# Fitting a small beta sheet to the helices of a VOC domain protein

A protein surface that mixes oily and charged side chains poses an awkward chemical problem. A binder can gain by covering the nonpolar groups, but any polar group buried along with them loses its water and needs a new partner. The target here, a VOC domain-containing protein from Enterobacterales, offered such a surface: a mostly helical site where leucine, isoleucine and proline lay among arginines, acids and amides.

Target sequence: MFSYVMLGTNDLSTAIRFYDPLMELLGHPQAGRNEEGASWGTFCDNHTTGLCIGRPFNRQRAGIGNGTMVALNARSFEHIQQLHALALNLGGTDEGVPDHRPQYGQGFHSAYVRDPDGNKVAFVYYAGEG

Starting sequence of the 83-residue minibinder: MRKFFVVAIQYDYDDKGDFDNVSVETLDIEVDDNLSDEEVLEIAWEEILKEYPDEEFDEEYVNLYVFELDEDGRAYDVIKRLN

In silico complex, binder last:
């Protein structure tokens, strides 16, 4: 579905220190980085799935698109708990503790943080009905 | 000198085997050039214990992620010891 999602940062070094450990725990390899940004995920053979963090192209400060969120797939509710706790330790802000949220779907589990630039990120898992 | 961002993570489980908590601590280290990955991991572990002596980190259960930093302080590579 997505090739990649781009999130803005005003401090690339801080953003990388936040996302590198989270992406390791999520199992998404480092893909690339330069002075303008960093990326994780798969970027090969027109089969891409990635997250990019970078400075805005227009050279203005990065801001938060109100109502925008990126949700990342976790493998279990325990994985959501681990990701949420790690993100908070790395300088993230709590926006919703790990919980079962069936109002969004049967077996839907999620947690929410904001990264150091204020971008909202979710960790989600859909438990089977089995 | 080589610079690293160290992340120590340990998952704690209760008596029933259910996930209870995660312990996470971080620090930066500088080490001499030409050390092996194993030597860097040993230094990182020793520095974690020294800096956080009250944490209940156990060498058998802790996972270490040691990110090498470039001259701008940006992580670009990682050395891991996972349990």
């Amino acid at each position: 579905m997505f090739s990649y999602v781009m999130l803005g940062t005003n401090d690339l070094s801080t953003a990388i220190r936040f996302y590198d450990p989270l992406m390791e725990l999520l199992g998404h390899p480092q893909a690339g980085r330069n002075e303008e940004g960093a990326s994780w995920g798969t970027f090969c053979d027109n089969h891409t799935t990635g997250l990019c963090i970078g400075r805005p192209f227009n050279r203005q400060r990065a801001g938060i698109g109100n109502g925008t969120m990126v949700a990342l797939n976790a493998r279990s509710f325990e994985h959501i708990q681990q990701l949420h706790a790690l993100a908070l330790n790395l300088g993230g802000t709590d926006e919703g503790v790990p919980d079962h949220r069936p109002q969004y779907g049967q077996g839907f589990h999620s947690a929410y943080v904001r990264d150091p630039d204020g971008n909202k990120v979710a960790f989600v898992y859909y438990a089977g009905e089995g | 000198m080589r610079k690293f961002f160290v992340v120590a993570i340990q998952y704690d489980y209760d008596d029933k085997g259910d996930f209870d908590n995660v312990s996470v601590e971080t620090l930066d280290i500088e080490v001499d050039d030409n050390l092996s990955d194993e030597e860097v991991l040993e230094i990182a572990w020793e520095e974690i214990l020294k800096e956080y002596p009250d944490e209940e980190f156990d060498e058998e259960y802790v996972n270490l992620y040691v990110f090498e930093l470039d001259e701008d302080g940006r992580a670009y590579d990682v050395i891991k010891r996972l349990n």

All structures and binding changes described here were predicted by computation, and none was observed in an experiment. Each variant was built on the best design so far, called the parent, and compared with it.

In the starting model, the binder laid three strands across the target's helices. Binder Phe5, Val7 and Phe67 covered the area around target Arg17 and Pro21, while binder Ile9, Tyr11, Tyr13, Phe19, Val22 and Val24 met the stretch from target Glu78 to Asn89. Binder Asp28, Asp70 and Lys80 formed salt bridges with target Arg17, Arg33 and Glu24, respectively.

## The second strand and the loop near target Arg33

V24Q, in the binder's second strand, was predicted to disfavor binding strongly. Val24 had rested against target Leu86 and Asn89, with a backbone hydrogen bond to Asn89. The glutamine variant could not be placed on the target with confidence, so its contacts were unknown. Valine suits a strand and covers a leucine well, and a flexible, polar amide probably did neither job. The starting design remained the parent.

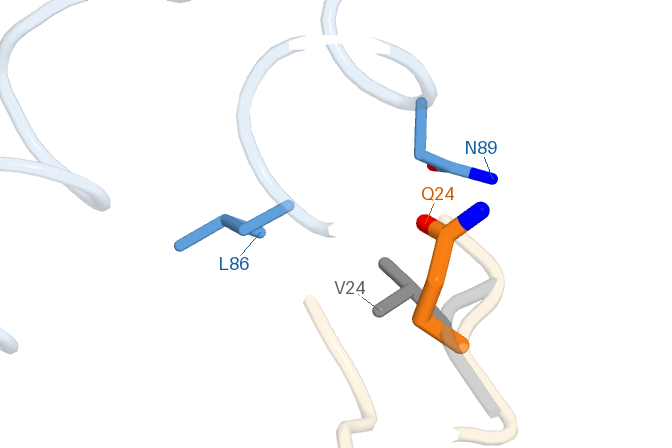
V24Q is laid onto the earlier pose beside target Leu86 and Asn89, with the old side chain gray, the new one orange and target residues blue. Each close-up shows one of several predicted models, with close polar atoms joined by dashes; the text goes by what most predictions agree on, which may be fewer bonds.

A75P+Y76Q, in the loop after the third strand, scored better than the parent in the prediction. Ala75 had made a backbone hydrogen bond to target Arg33, and Tyr76 had leaned on the same residue. Afterward, Pro75 only grazed target Arg17, Gln76 had no consistent partner, and binder Arg74 lost its contact with target Ile16. These contacts did not explain the gain. Proline may have stiffened the loop, but neither substitution was tested alone. Both were carried forward.

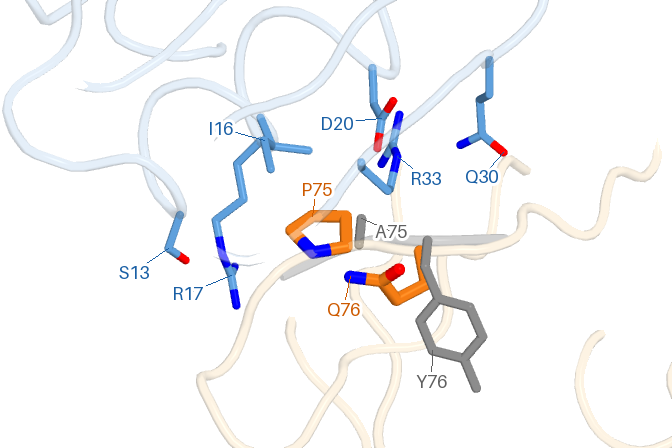
A75P+Y76Q is shown with target Ile16, Arg17, Gln30 and Arg33.

Predicted affinity after Y13N+R74E stood below that of the parent. In this parent, neither Tyr13 in the first strand nor Arg74 in the loop held a steady contact with the target, and their replacements found none either. The binder shifted, bringing its Phe19 against target Gly27 and forming backbone hydrogen bonds from its Phe19 and Asp20 to target Arg75. The loss could not be traced to either substitution, and the pair was dropped.

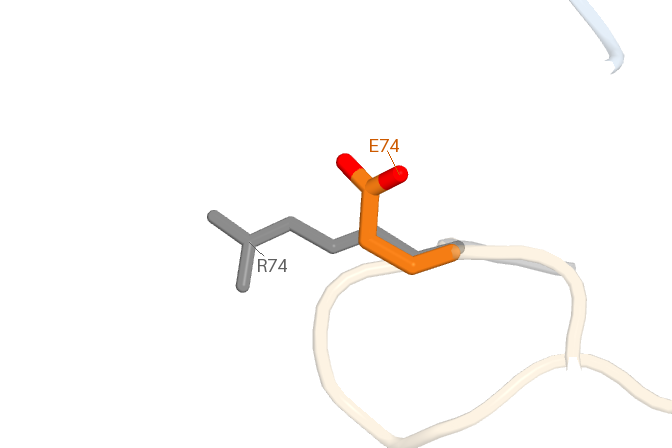
R74E is shown with the old binder laid onto the new pose and no target residue close enough to draw.

R74V+Q76D had a roughly neutral influence on predicted binding. Where the parent's two loop residues had lacked stable partners, Val74 packed against target Ser13, Ile16 and Arg33, and Asp76 brushed target Asp20, Gln30 and Arg33. The pose moved, and binder Tyr11 gained contact with target Glu78 and a hydrogen bond to Gln81. An acid near target Asp20 may have offset the new packing, though that was only an inference. The parent was retained.

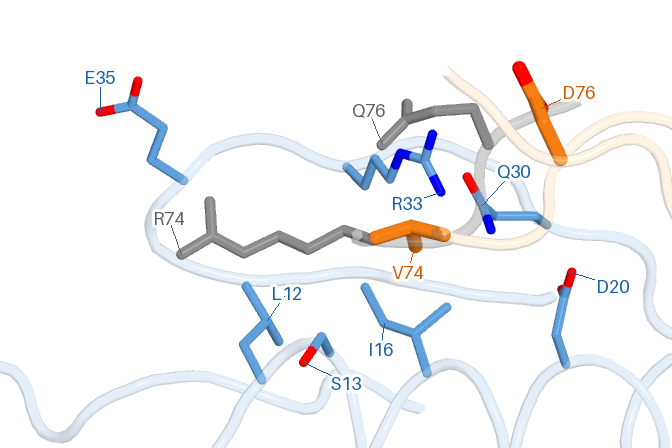
R74V+Q76D is shown with target Ser13, Ile16, Asp20, Gln30 and Arg33.

## The face of the sheet and its flanking loops

I9M, in the first strand, came out about equivalent to the parent in the model. Ile9 had no persistent contact in this parent, whereas Met9 reached target Leu86. Methionine is nonpolar and suits a leucine neighbor, but its flexibility and weaker preference for strands may have canceled the benefit. Ile9 stayed.

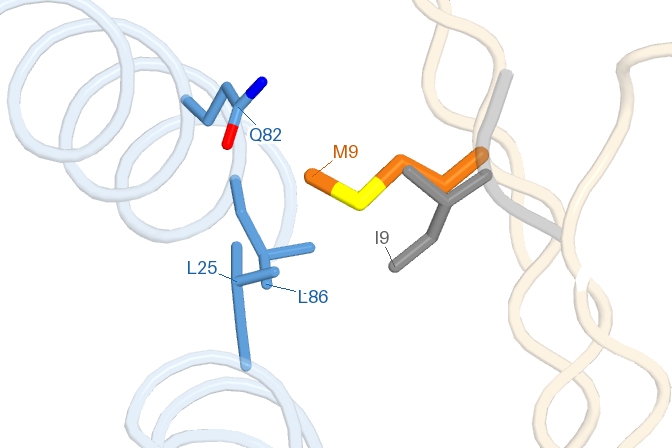
I9M is shown near target Leu25, Gln82 and Leu86.

Expected affinity after F19L+F67H fell far below the parent's. Loop residue Phe19 had lacked a steady contact, and Leu19 packed against target Glu78 and Gln81. In the third strand, Phe67 had covered target Pro21, while His67 lay against Asp20 instead. Binder Gly73 also gained a backbone hydrogen bond to target Arg17. Aromatic rings pack well on proline, so giving up that pairing was a plausible cost, although the leucine could have contributed too. Neither substitution was kept.

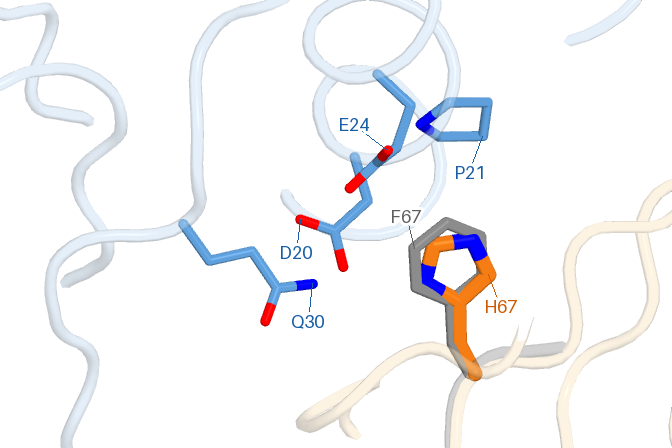
F67H is shown with target Asp20, Pro21, Glu24 and Gln30.

R74I, on its own, was predicted to favor binding. Arg74 had no settled partner in the parent, and in the starting model it had sat close to the like charge of target Arg55. Ile74 packed against target Leu12 and Ser13. A branched hydrocarbon probably suited this partly nonpolar patch better than a long cation did. Valine had also packed here without a net gain, but it had come with Q76D. The isoleucine variant became the parent.

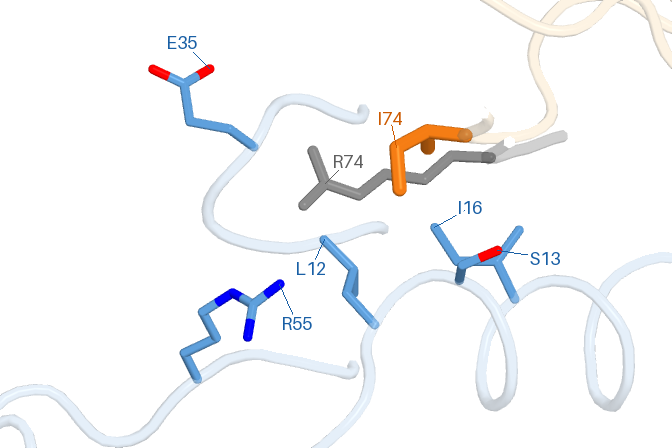
R74I is shown with target Leu12, Ser13, Ile16, Glu35 and Arg55.

Y11V+Y65Q, in the first and third strands, was computed to be better than that parent. Tyr11 had touched target Leu25 and Gln82, and the smaller Val11 sat against Glu78 and Gln82. Tyr65 had rested on target Glu24. Gln65 kept that contact, packed against target Pro21 and hydrogen-bonded to its backbone.

Elsewhere, binder Phe5 gained target Pro21, and binder Val22 gained Gln81 and Gln82. Binder Tyr13 and Phe19 lost their contacts with target Gln82, and binder Gly73 lost a backbone hydrogen bond to target Ser13. Removing two bulky rings may have let the sheet settle more snugly, but the credit belonged to the pair. Both substitutions entered the parent.

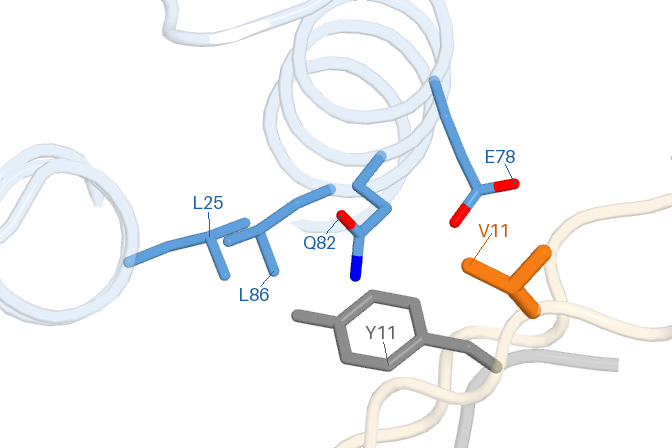
Y11V is shown with target Leu25, Glu78, Gln82 and Leu86.

Modelled affinity after D12N stayed about level with the parent's. Neither Asp12 nor Asn12 engaged the target steadily. Neighboring side chains in a strand point to opposite faces, so with Val11 facing the target, this one probably pointed away, where its charge mattered little. Asp12 was retained.

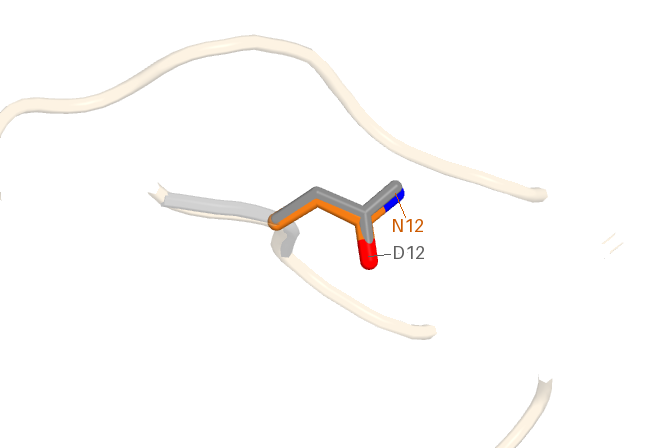
D12N is shown with no target residue near enough to draw.

## The surroundings of target Pro21 and Gln81

F5R+F67H was predicted to disfavor binding heavily. Phe5, in the first strand, had covered target Arg17 and Pro21, and Phe67 had covered Asp20 and Pro21. The variant adopted a different pose, with Arg5 packed and hydrogen-bonded against target Gln81 and His67 making no lasting contact. The pair removed both phenyl rings from the proline, and an arginine in the old pose would have faced the positive charge of target Arg17. Either could have driven the rearrangement. The parent was unchanged.

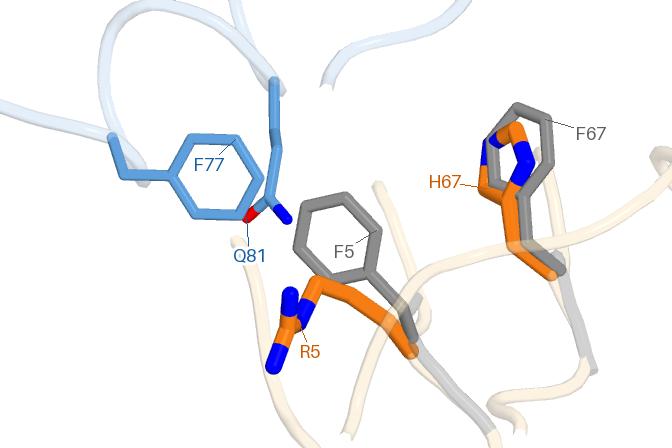
F5R+F67H is shown near target Phe77 and Gln81, with the old binder laid onto the new pose.

Q65S+G73D scored far worse than the parent in the calculation. Gln65 had bonded to the backbone of target Pro21, and loop residue Gly73 had lightly touched target Ser13 and Arg17. The binder docked differently, leaving Ser65 only skimming target Ala85 and Asp73 skimming Phe77. Serine was probably too short to replace the glutamine, and the loop may have needed backbone angles that favor glycine. The two effects could not be separated, and the variant was discarded.

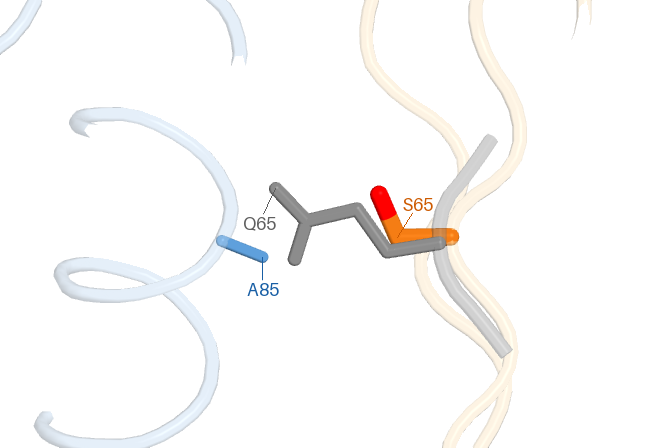
Q65S is shown near target Ala85, with the old binder laid onto the new pose.

Predicted affinity after F19T+T26G dropped below that of the parent. Phe19 had packed against target Gln81, and Thr19 kept the contact while adding a hydrogen bond. In the second strand, Thr26 had marginal contact with target Asn89 and Leu90, and Gly26 only with Asn89. The contacts offered little explanation. Glycine tends to destabilize strands, and an exposed hydrogen bond often gains little over water, but neither idea was tested separately. The parent stood.

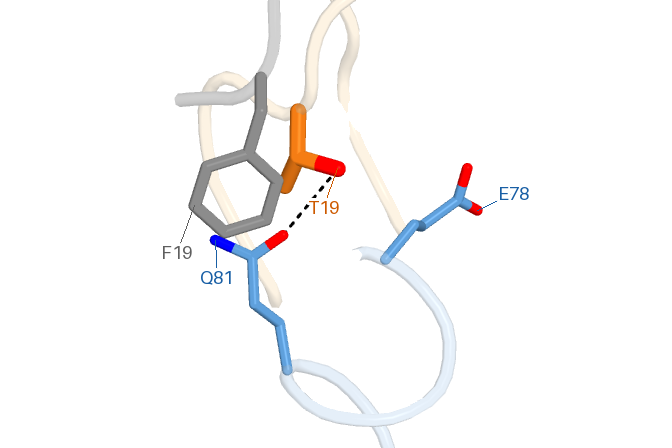
F19T is shown with target Glu78 and Gln81.

## The strands spanning target Arg17 and Leu86

D28G+V78T was expected to disfavor binding. Asp28, in the second strand, had formed a salt bridge with target Arg17, while loop residue Val78 had only brushed target Glu24 and Gln30. Neither Gly28 nor Thr78 held a regular contact, and the binder took another pose. The missing charge pair was the more obvious suspect, though the threonine could not be excluded. The pair was not adopted.

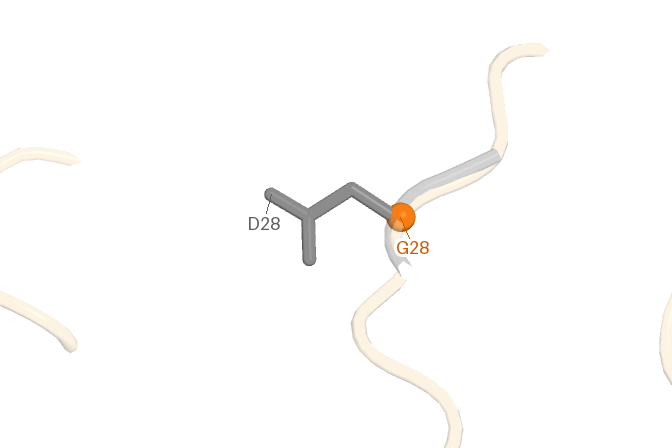
D28G is shown with the old binder laid onto the new pose and no target residue within drawing range.

I9Y+D28S came out far worse than the parent in the model. By this stage, Ile9 was nestled against target Leu25 and Leu86. In the variant's altered pose, Tyr9 lay against target Leu86 and Asn89 and hydrogen-bonded to the latter. Ser28 found no steady partner in place of the salt bridge to target Arg17. A bulky ring near the leucines and the loss of the acid could both have hurt, and neither was kept.

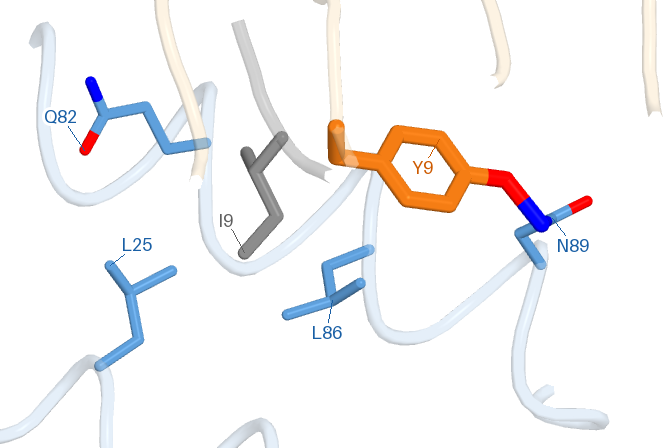
I9Y is shown with target Leu25, Gln82, Leu86 and Asn89.

Computed affinity after F5I+I9F stood far below the parent's. Ile5 kept the contact that Phe5 had made with target Arg17 but lost Pro21. Phe9 kept target Leu25 but lost Leu86. Binder Phe67 gained target Glu24, while binder Val11, Val22 and Val24 lost target Glu78, Gln81 and Ala85, respectively. The swap left the binder's composition unchanged, which suggested that the placement of ring and branched chain mattered more than overall oiliness. The parent was retained.

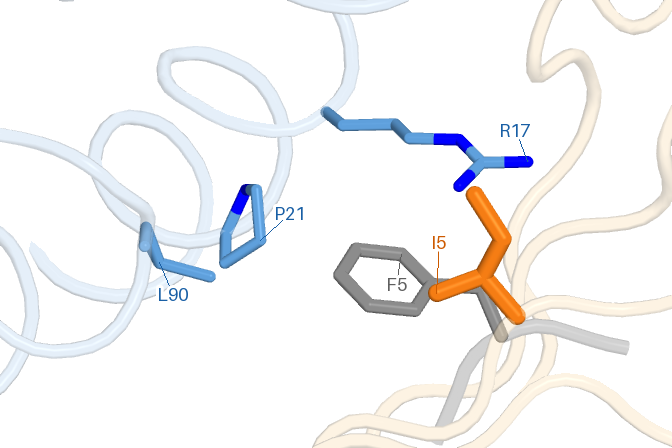
F5I is shown with target Arg17, Pro21 and Leu90.

Q65V+G73Y was predicted to weigh heavily against binding. Val65 still touched target Glu24 but lost the glutamine's packing and hydrogen bond at Pro21. Tyr73, like the glycine, only grazed target Ser13 and Arg17. Binder Phe19 gained target Glu78, and binder Phe67 and Val78 gained Glu24, while binder Val11 and Val22 lost target Glu78 and Gln81, respectively. As with Q65S+G73D, the cost could have come from removing either the amide or the glycine. This variant was also set aside.

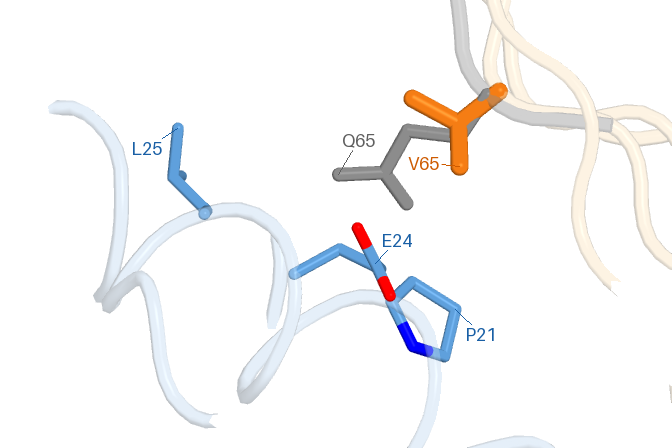
Q65V is shown with target Pro21, Glu24 and Leu25.

D28L alone scored far worse than the parent in the prediction. The salt bridge to target Arg17 disappeared, Leu28 made no reliable contact, and the binder moved to a different pose. Glycine, serine and leucine here had all coincided with a changed pose and weaker predicted binding, suggesting that the carboxylate helped hold the sheet in position. Asp28 stayed.

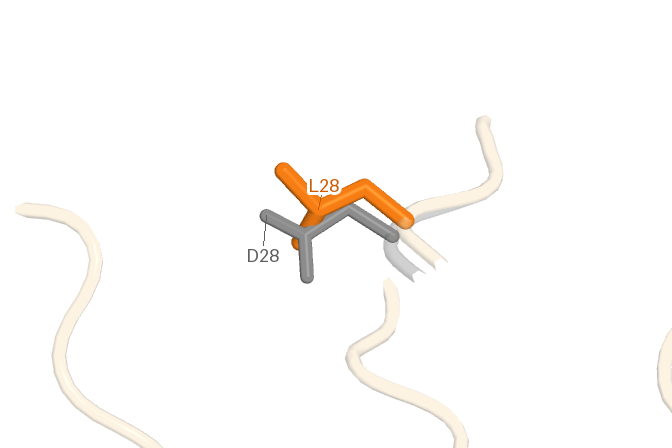
D28L is shown with the old binder laid onto the new pose and no target residue close enough to appear.

## What this target wants from a binder

The best design carried Y11V+Y65Q+R74I+A75P+Y76Q. It was predicted to bind far better than the starting design, and its interface was modelled with confidence.

Its sequence: MRKFFVVAIQVDYDDKGDFDNVSVETLDIEVDDNLSDEEVLEIAWEEILKEYPDEEFDEEYVNLQVFELDEDGIPQDVIKRLN

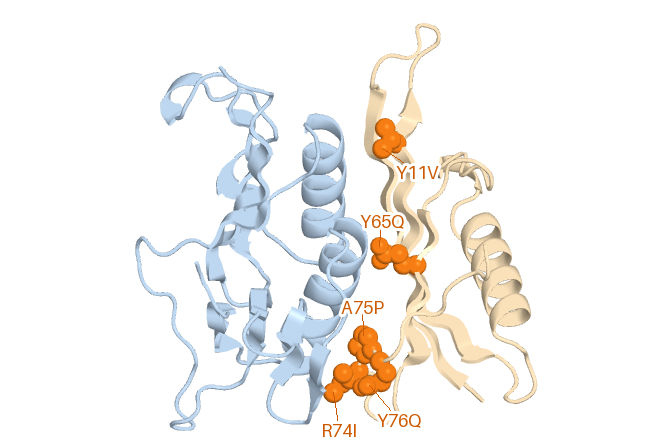
The final complex is shown with the target pale blue, the binder pale orange and the side chains that differ from the start as orange spheres.

The predictions favored a compact nonpolar face on the binder's sheet. Binder Phe5, Val7 and Phe67 surrounded target Pro21, Ile9 met target Leu25 and Leu86, and Val11, Val22 and Val24 lined the helix from target Glu78 to Asn89. At the binder's loop, they favored a branched hydrocarbon at position 74, which in the best design lay against target Ser13 and Ile16. Beside it, Pro75 packed on target Ile16 and Arg17, and Pro75 and Gln76 made backbone hydrogen bonds to target Arg33 and Gln30, respectively.

Around that face, the predictions favored polar groups with specific partners, most clearly an acid at binder position 28 for target Arg17. Binder Gln65, gained together with Val11, supplied an amide for the backbone of target Pro21. Binder Tyr13 and Lys80 paired with target Glu78 and Glu24, although their individual worth was not established.

The clearest predicted things to avoid were glutamine at binder position 24 and loss of the acid at 28. On the weaker evidence of paired substitutions, the predictions also disfavored an aromatic ring at binder position 9 and the replacement of Phe5, Phe19, Gln65, Phe67 or Gly73.